Substitutions in a minibinder against dihydroneopterin aldolase

The target was dihydroneopterin aldolase from Hirschia: MTISYERNPEYTEIFLKRLTVRAQLGVFTHEKGRTQPLILSMRAWAKVAPVNDDLVETVDYNLFSDSARYLADNQHFDLVETFLNALADKVMKNSQIVAAEFRAEKPEAIAGAECAGAVIYRTR

The starting binder was: SEDLGRYAGMDYEEMAEAVSAEILRRAAGAADPAREALRFLRALGRVLSRQKYFHGLANDVYEDFLEEIR

Every structure here was computed, and every verdict on binding comes from a predicted interface rather than a measurement.

Round 1. We begin with G56V, in the binder's fourth helix, which was predicted to strengthen binding. The glycine had only grazed target L63, D66, S67 and K90, whereas valine packed against the first three. Filling that space probably outweighed two losses elsewhere: binder Y12's hydrogen bond to target K90, and binder L38's packing on target V56. This variant became the parent sequence.

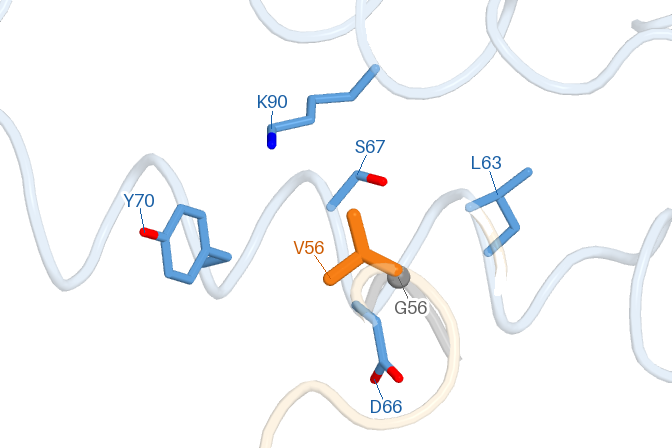
G56V beside target L63, D66, S67, Y70 and K90, with the old side chain gray, the new one orange and target residues blue. In every panel, a dashed line is a polar contact in that particular model; the text goes by what most predictions agree on, which may be fewer bonds.

Round 2. R42Q, Y53Q and D64S together were predicted to weaken binding sharply. In the parent sequence, R42 had formed salt bridges with target D54 and E57, and D64 with target K93. The loop residue Y53 had lain against target R69, Y70 and D73. The variant had no reliable docked structure, and with two charges and a ring removed at once, we cannot single out a cause.

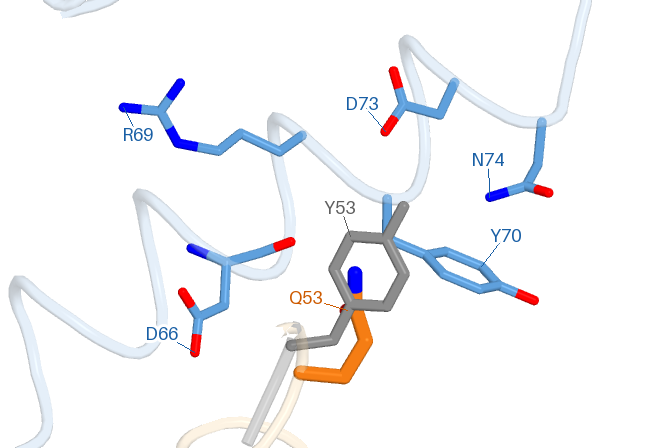
Y53Q with target D66, R69, Y70, D73 and N74.

Round 3. For F54Y, H55T and D60N, all in the fourth helix, the prediction was much weaker binding. Binder positions 54 and 55 kept their hydrogen bonds to target D66. Binder D60, however, had paired with target K90 and K93, and neutral asparagine hardly reached either. Those lost salt bridges are a plausible explanation, though D60N was not tried alone.

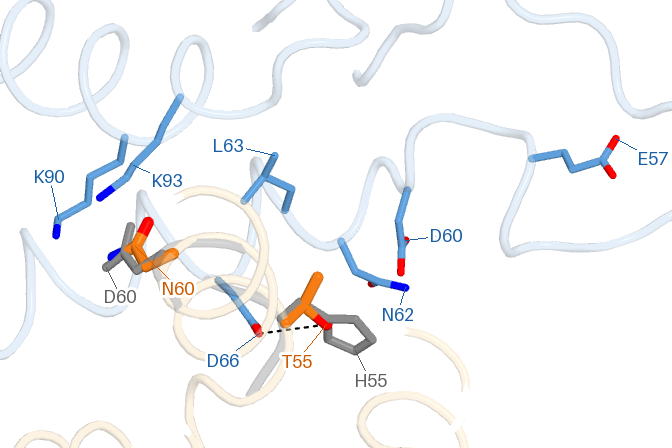
H55T and D60N among target N62, L63, D66, K90 and K93.

Round 4. Combining F54Y, H55R and E63N was predicted to weaken binding severely. Binder H55 had rested on target N62 and D66, while binder E63 had packed along target K93, N94 and S95 and hydrogen-bonded to S95. Asparagine is shorter and may not have reached that serine, but the complex was too uncertain for us to read new contacts.

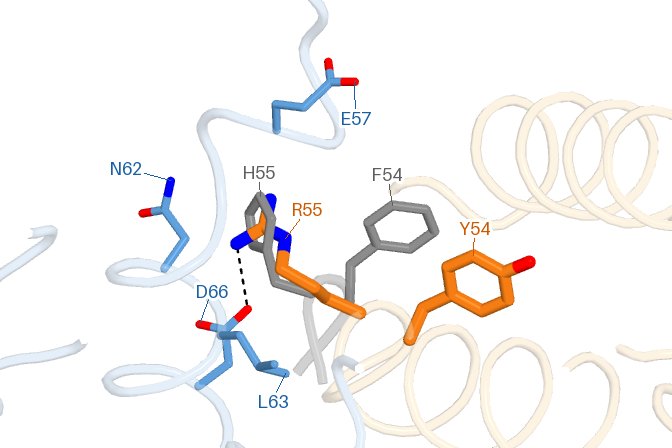
H55R and F54Y near target E57, N62, L63 and D66.

Round 5. Next came Y53F alone, and predicted binding fell steeply. Phenylalanine keeps the ring that had packed on target R69, Y70 and D73, but lacks the hydroxyl that had hydrogen-bonded to D73. No dependable binding arrangement emerged, which suggests that this small polar group helped secure the binder's loop on the target.

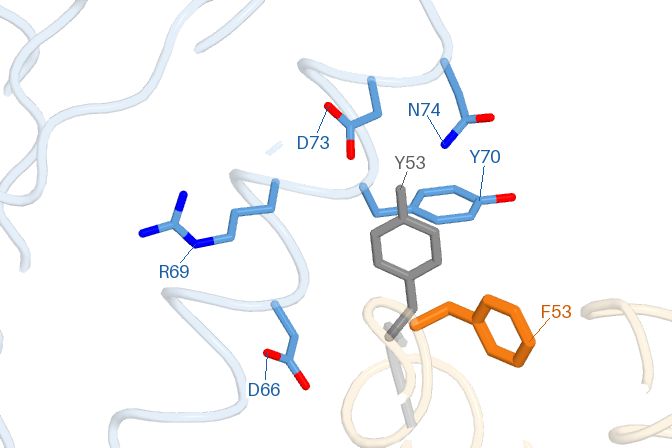
Y53F beside target R69, Y70 and D73.

Round 6. With Y12W, L38T and E63D, binding was predicted to weaken greatly. Y12, in the binder's second helix, had packed on target Y70, and L38, in the third, had just brushed target T58. Aspartate kept E63's charge but shortened its reach toward target S95. That may have mattered, although the variant could not be placed with confidence and the effects remained entangled.

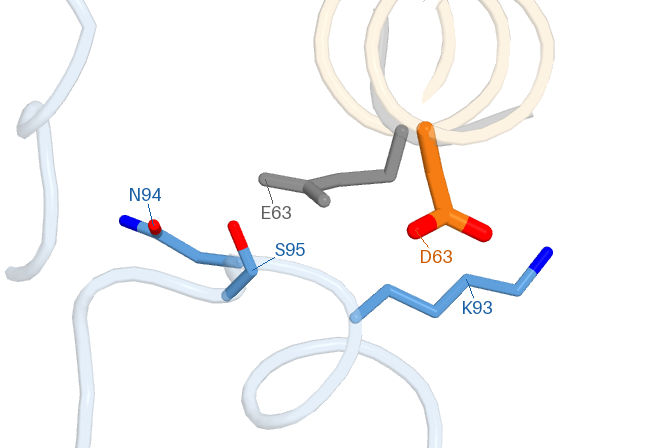
E63D with target K93, N94 and S95.

Round 7. A30S, Y53F and H55Y were predicted to weaken binding. Binder position 30 made no lasting contact before or after. The rings at 53 and 55 still packed, but their side-chain hydrogen bonds to target D73 and D66 were gone, a likely cost. Notice that the drop was smaller than for Y53F alone. Binder V56 gained a backbone hydrogen bond to target D66, which may have partly compensated.

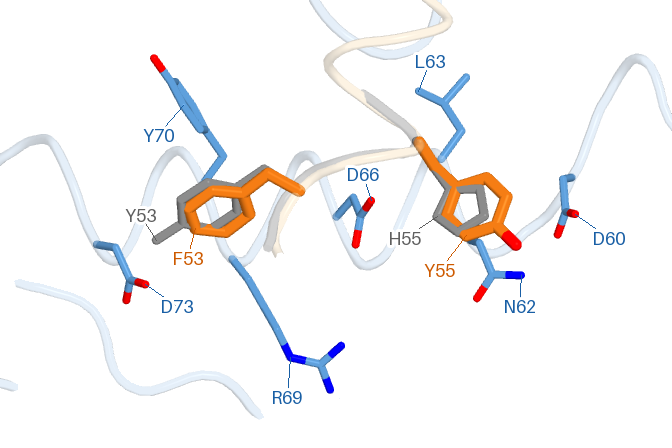
Y53F and H55Y against target N62, D66, R69, Y70 and D73.

Round 8. The substitutions F54M, V56S and E63K brought a large predicted weakening of binding. Serine offers less nonpolar surface than the valine that had packed on target L63, D66 and S67. Lysine at binder position 63 reversed a charge next to target K93. Either could have hurt, but the model gave no trustworthy complex in which to check.

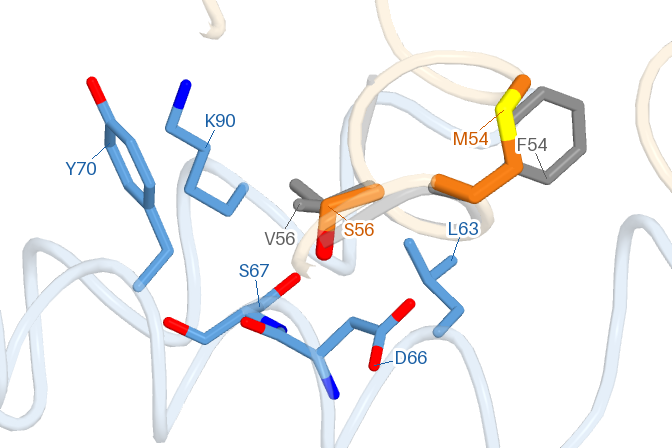
V56S and F54M, laid onto the parent sequence's pose, near target L63, D66, S67, Y70 and K90.

Round 9. On its own, D60R was predicted to weaken binding markedly. The binder's aspartate had bridged to target K90 and K93, and the arginine variant found no convincing placement. A long, positive side chain facing two lysines would be expected to replace attraction with repulsion.

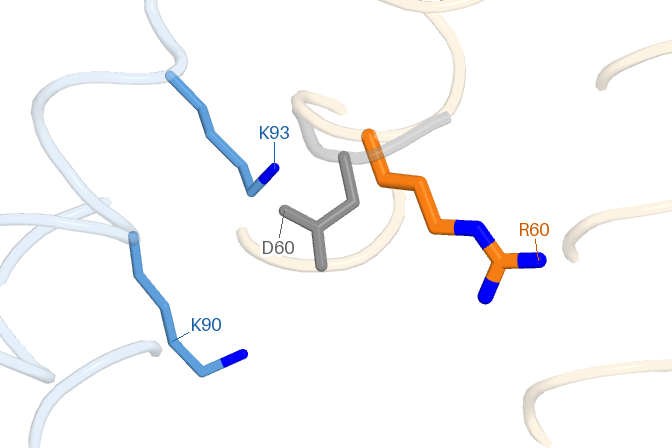
D60R with target K90 and K93.

Round 10. Binding was predicted to be far weaker with Y53F, F54W and E63A. Tryptophan kept the backbone hydrogen bond to target D66, but F53 lost the bond to target D73, and A63 retained only its packing on target K93. Nearby, binder N59 lost its hydrogen bond to target N94, and binder D64 its salt bridge to K93. The damage seemed to extend beyond the substituted positions.

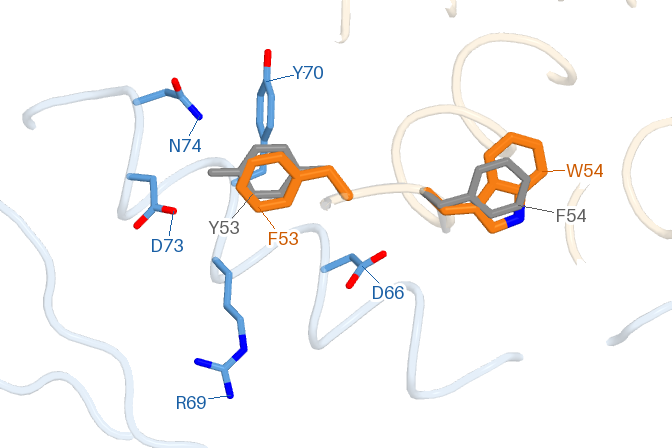
Y53F and F54W near target D66, R69, Y70 and D73.

Round 11. F54Y by itself left predicted binding essentially unchanged, and the parent sequence was retained. Both residues hydrogen-bonded to target D66 through the backbone, where an extra ring hydroxyl should matter little. This suggests that the losses in rounds 3 and 4 came mainly from the accompanying substitutions.

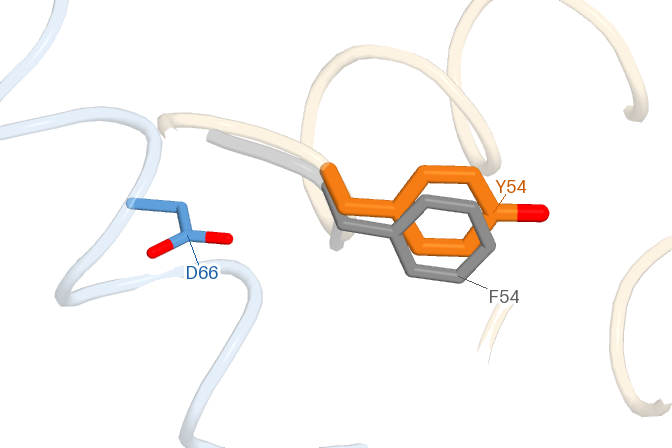
F54Y beside target D66.

Round 12. The single substitution E63G was predicted to weaken binding substantially. Glycine kept none of the glutamate's contacts with target K93, N94 and S95. Binder N59 also traded its hydrogen bond with target N94 for one to the backbone of target K90, as it had in round 10. The glutamate apparently anchored this end of the helix, and glycine's flexibility may have added to the cost.

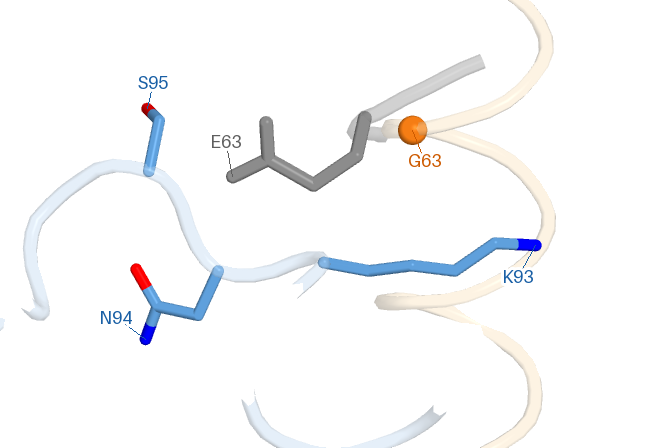
E63G with target K93, N94 and S95.

Round 13. Taken together, Y12Q, D60K and E63K were predicted to weaken binding heavily. They removed the ring that had touched target Y70 and turned two acids near target K90 and K93 into lysines. The binder's position became uncertain. Repulsion would fit round 9, although this combination did not isolate it.

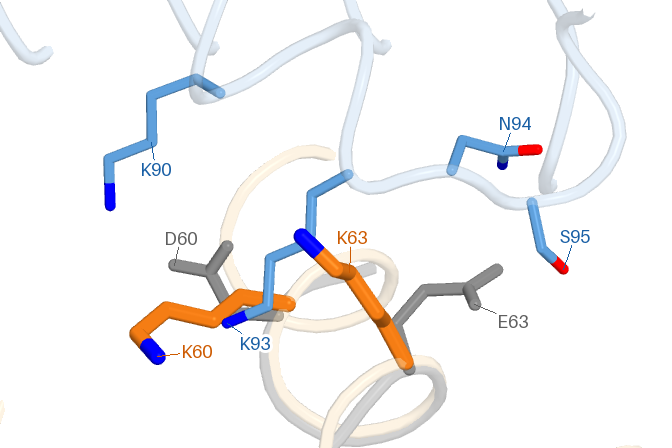
E63K and D60K, laid onto the parent sequence's pose, by target K90, K93, N94 and S95.

Round 14. When Y53R was tried, the prediction was again for much weaker binding. Arginine could in principle pair with target D73, but it also brings positive charge near target R69 and gives up the aromatic ring. No credible complex resulted. The site seemed to favor tyrosine's combination of ring and hydroxyl.

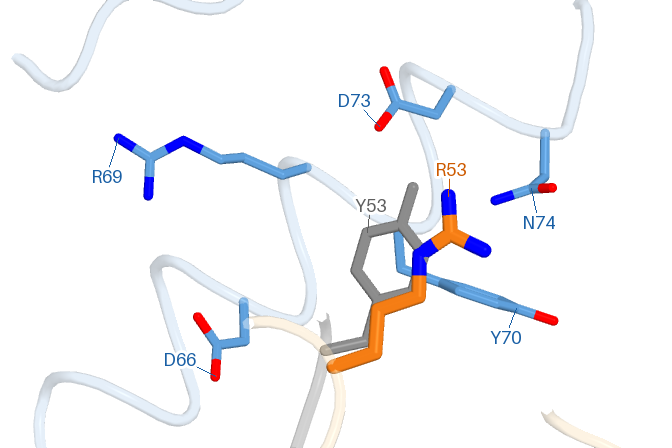
Y53R near target R69, Y70 and D73.

Round 15. M15R, L38R and V56L were predicted to strengthen binding. Binder position 15 stayed out of contact, while R38 packed on target V56, where L38 had only skimmed target T58. Binder L56 gave up valine's packing on target L63 and D66, kept S67, reached Y70 and K90, and made a backbone hydrogen bond to D66. Binder D60 lost its bridge to target K90 but kept K93. The longer side chains at 38 and 56 plausibly helped, though neither was isolated. All three substitutions entered the new parent sequence.

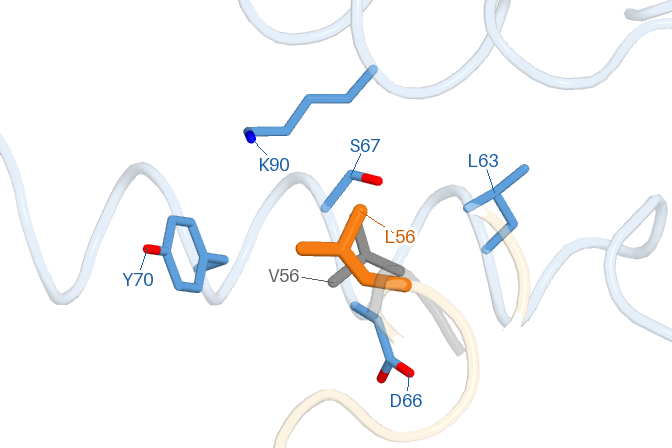
V56L among target L63, D66, S67, Y70 and K90.

Round 16. Against that parent sequence, R38K, F54N and D60T were predicted to weaken binding drastically. They replaced the arginine lying on target V56, the residue whose backbone met target D66, and an acid paired with target K93. The docking was too doubtful to interpret, but a cost from losing that acid would agree with rounds 3 and 9.

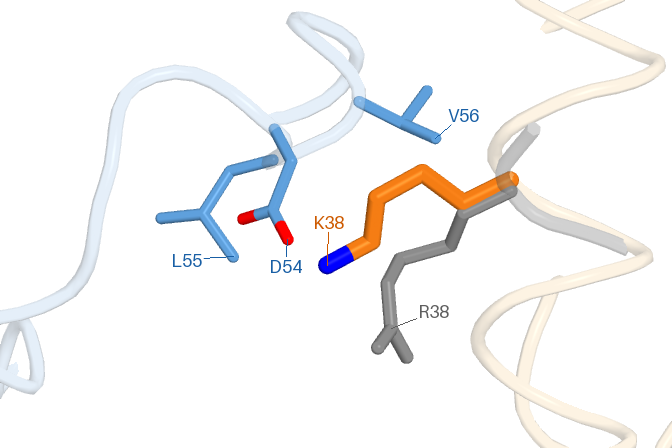
R38K, laid onto the parent sequence's pose, beside target D54, L55 and V56.

Round 17. R35Y, F54L and E63L led to a large predicted loss of binding strength. Binder position 35 had no steady contact either way, and L54 kept the backbone bond to target D66 while adding packing on target L55. Leucine at binder position 63 touched target K93 but could not hydrogen-bond to S95, and binder N59 let go of target N94. New nonpolar contact apparently failed to make up for the polar bonds.

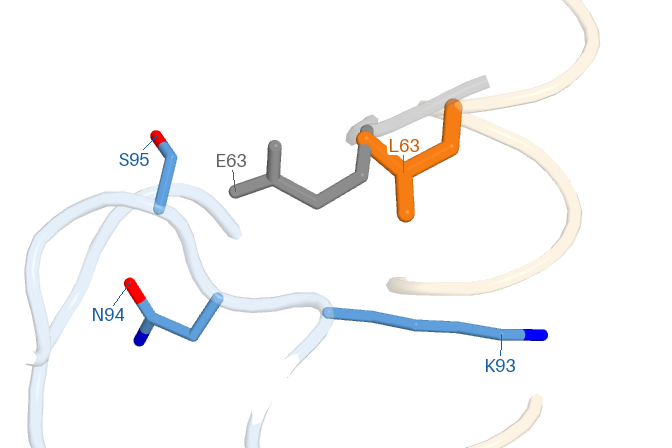
E63L with target K93, N94 and S95.

Round 18. A43E, in the binder's third helix, made no appreciable difference to predicted binding. Neither alanine nor glutamate held a steady contact with the target, so the added charge presumably had little to act on. The substitution was not kept.

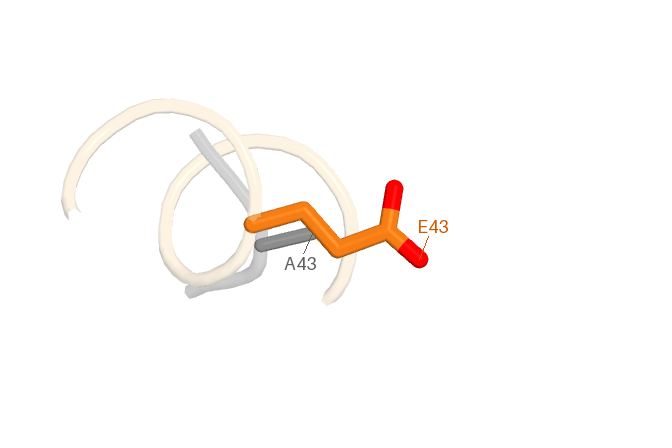
A43E, with no target residue close enough to be drawn.

The best design was the one from round 15, carrying M15R, L38R and V56L, with position 56 having gone from glycine through valine to leucine. It had a confidently modelled interface and was predicted to bind far more strongly than the starting binder.

Its sequence was: SEDLGRYAGMDYEERAEAVSAEILRRAAGAADPAREARRFLRALGRVLSRQKYFHLLANDVYEDFLEEIR

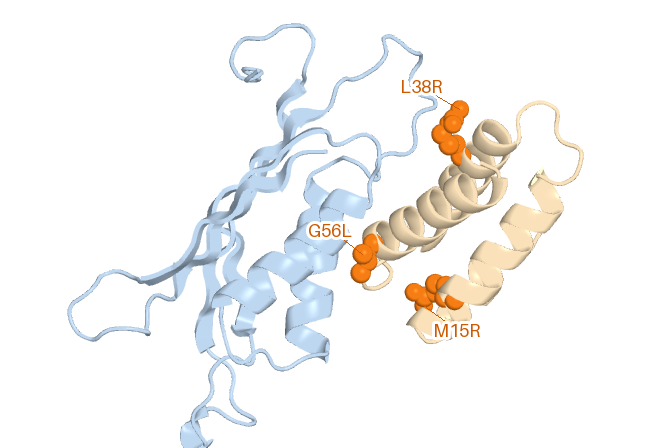
The final complex, with the target pale blue, the binder pale orange and side chains that differ from the start shown as orange spheres.

So what did this target want? The predictions favored an interface carried by the binder's fourth helix and the loop before it. They favored tyrosine at binder position 53, packed on target R69 and Y70 and hydrogen-bonded to D73, and a nonpolar side chain at 56, valine or leucine, against the target helix around S67. Binder positions 54 to 56 held target D66 through their backbone. Phenylalanine and tyrosine served about equally at 54, while histidine at 55 was replaced only in combinations.

Farther along, the predictions favored glutamate at binder position 63, reaching target S95, and aspartate at 60, facing target K93. Binder N59 on target N94 and binder D64 on target K93 completed that patch. At the edges, binder Y12 rested on target Y70, and binder R38 and L41 on target V56, though their separate contributions were untested. The changes to avoid, by these predictions, were removing the hydroxyl at 53, shortening or neutralizing the glutamate at 63, and placing positive charge opposite the target's K90 and K93.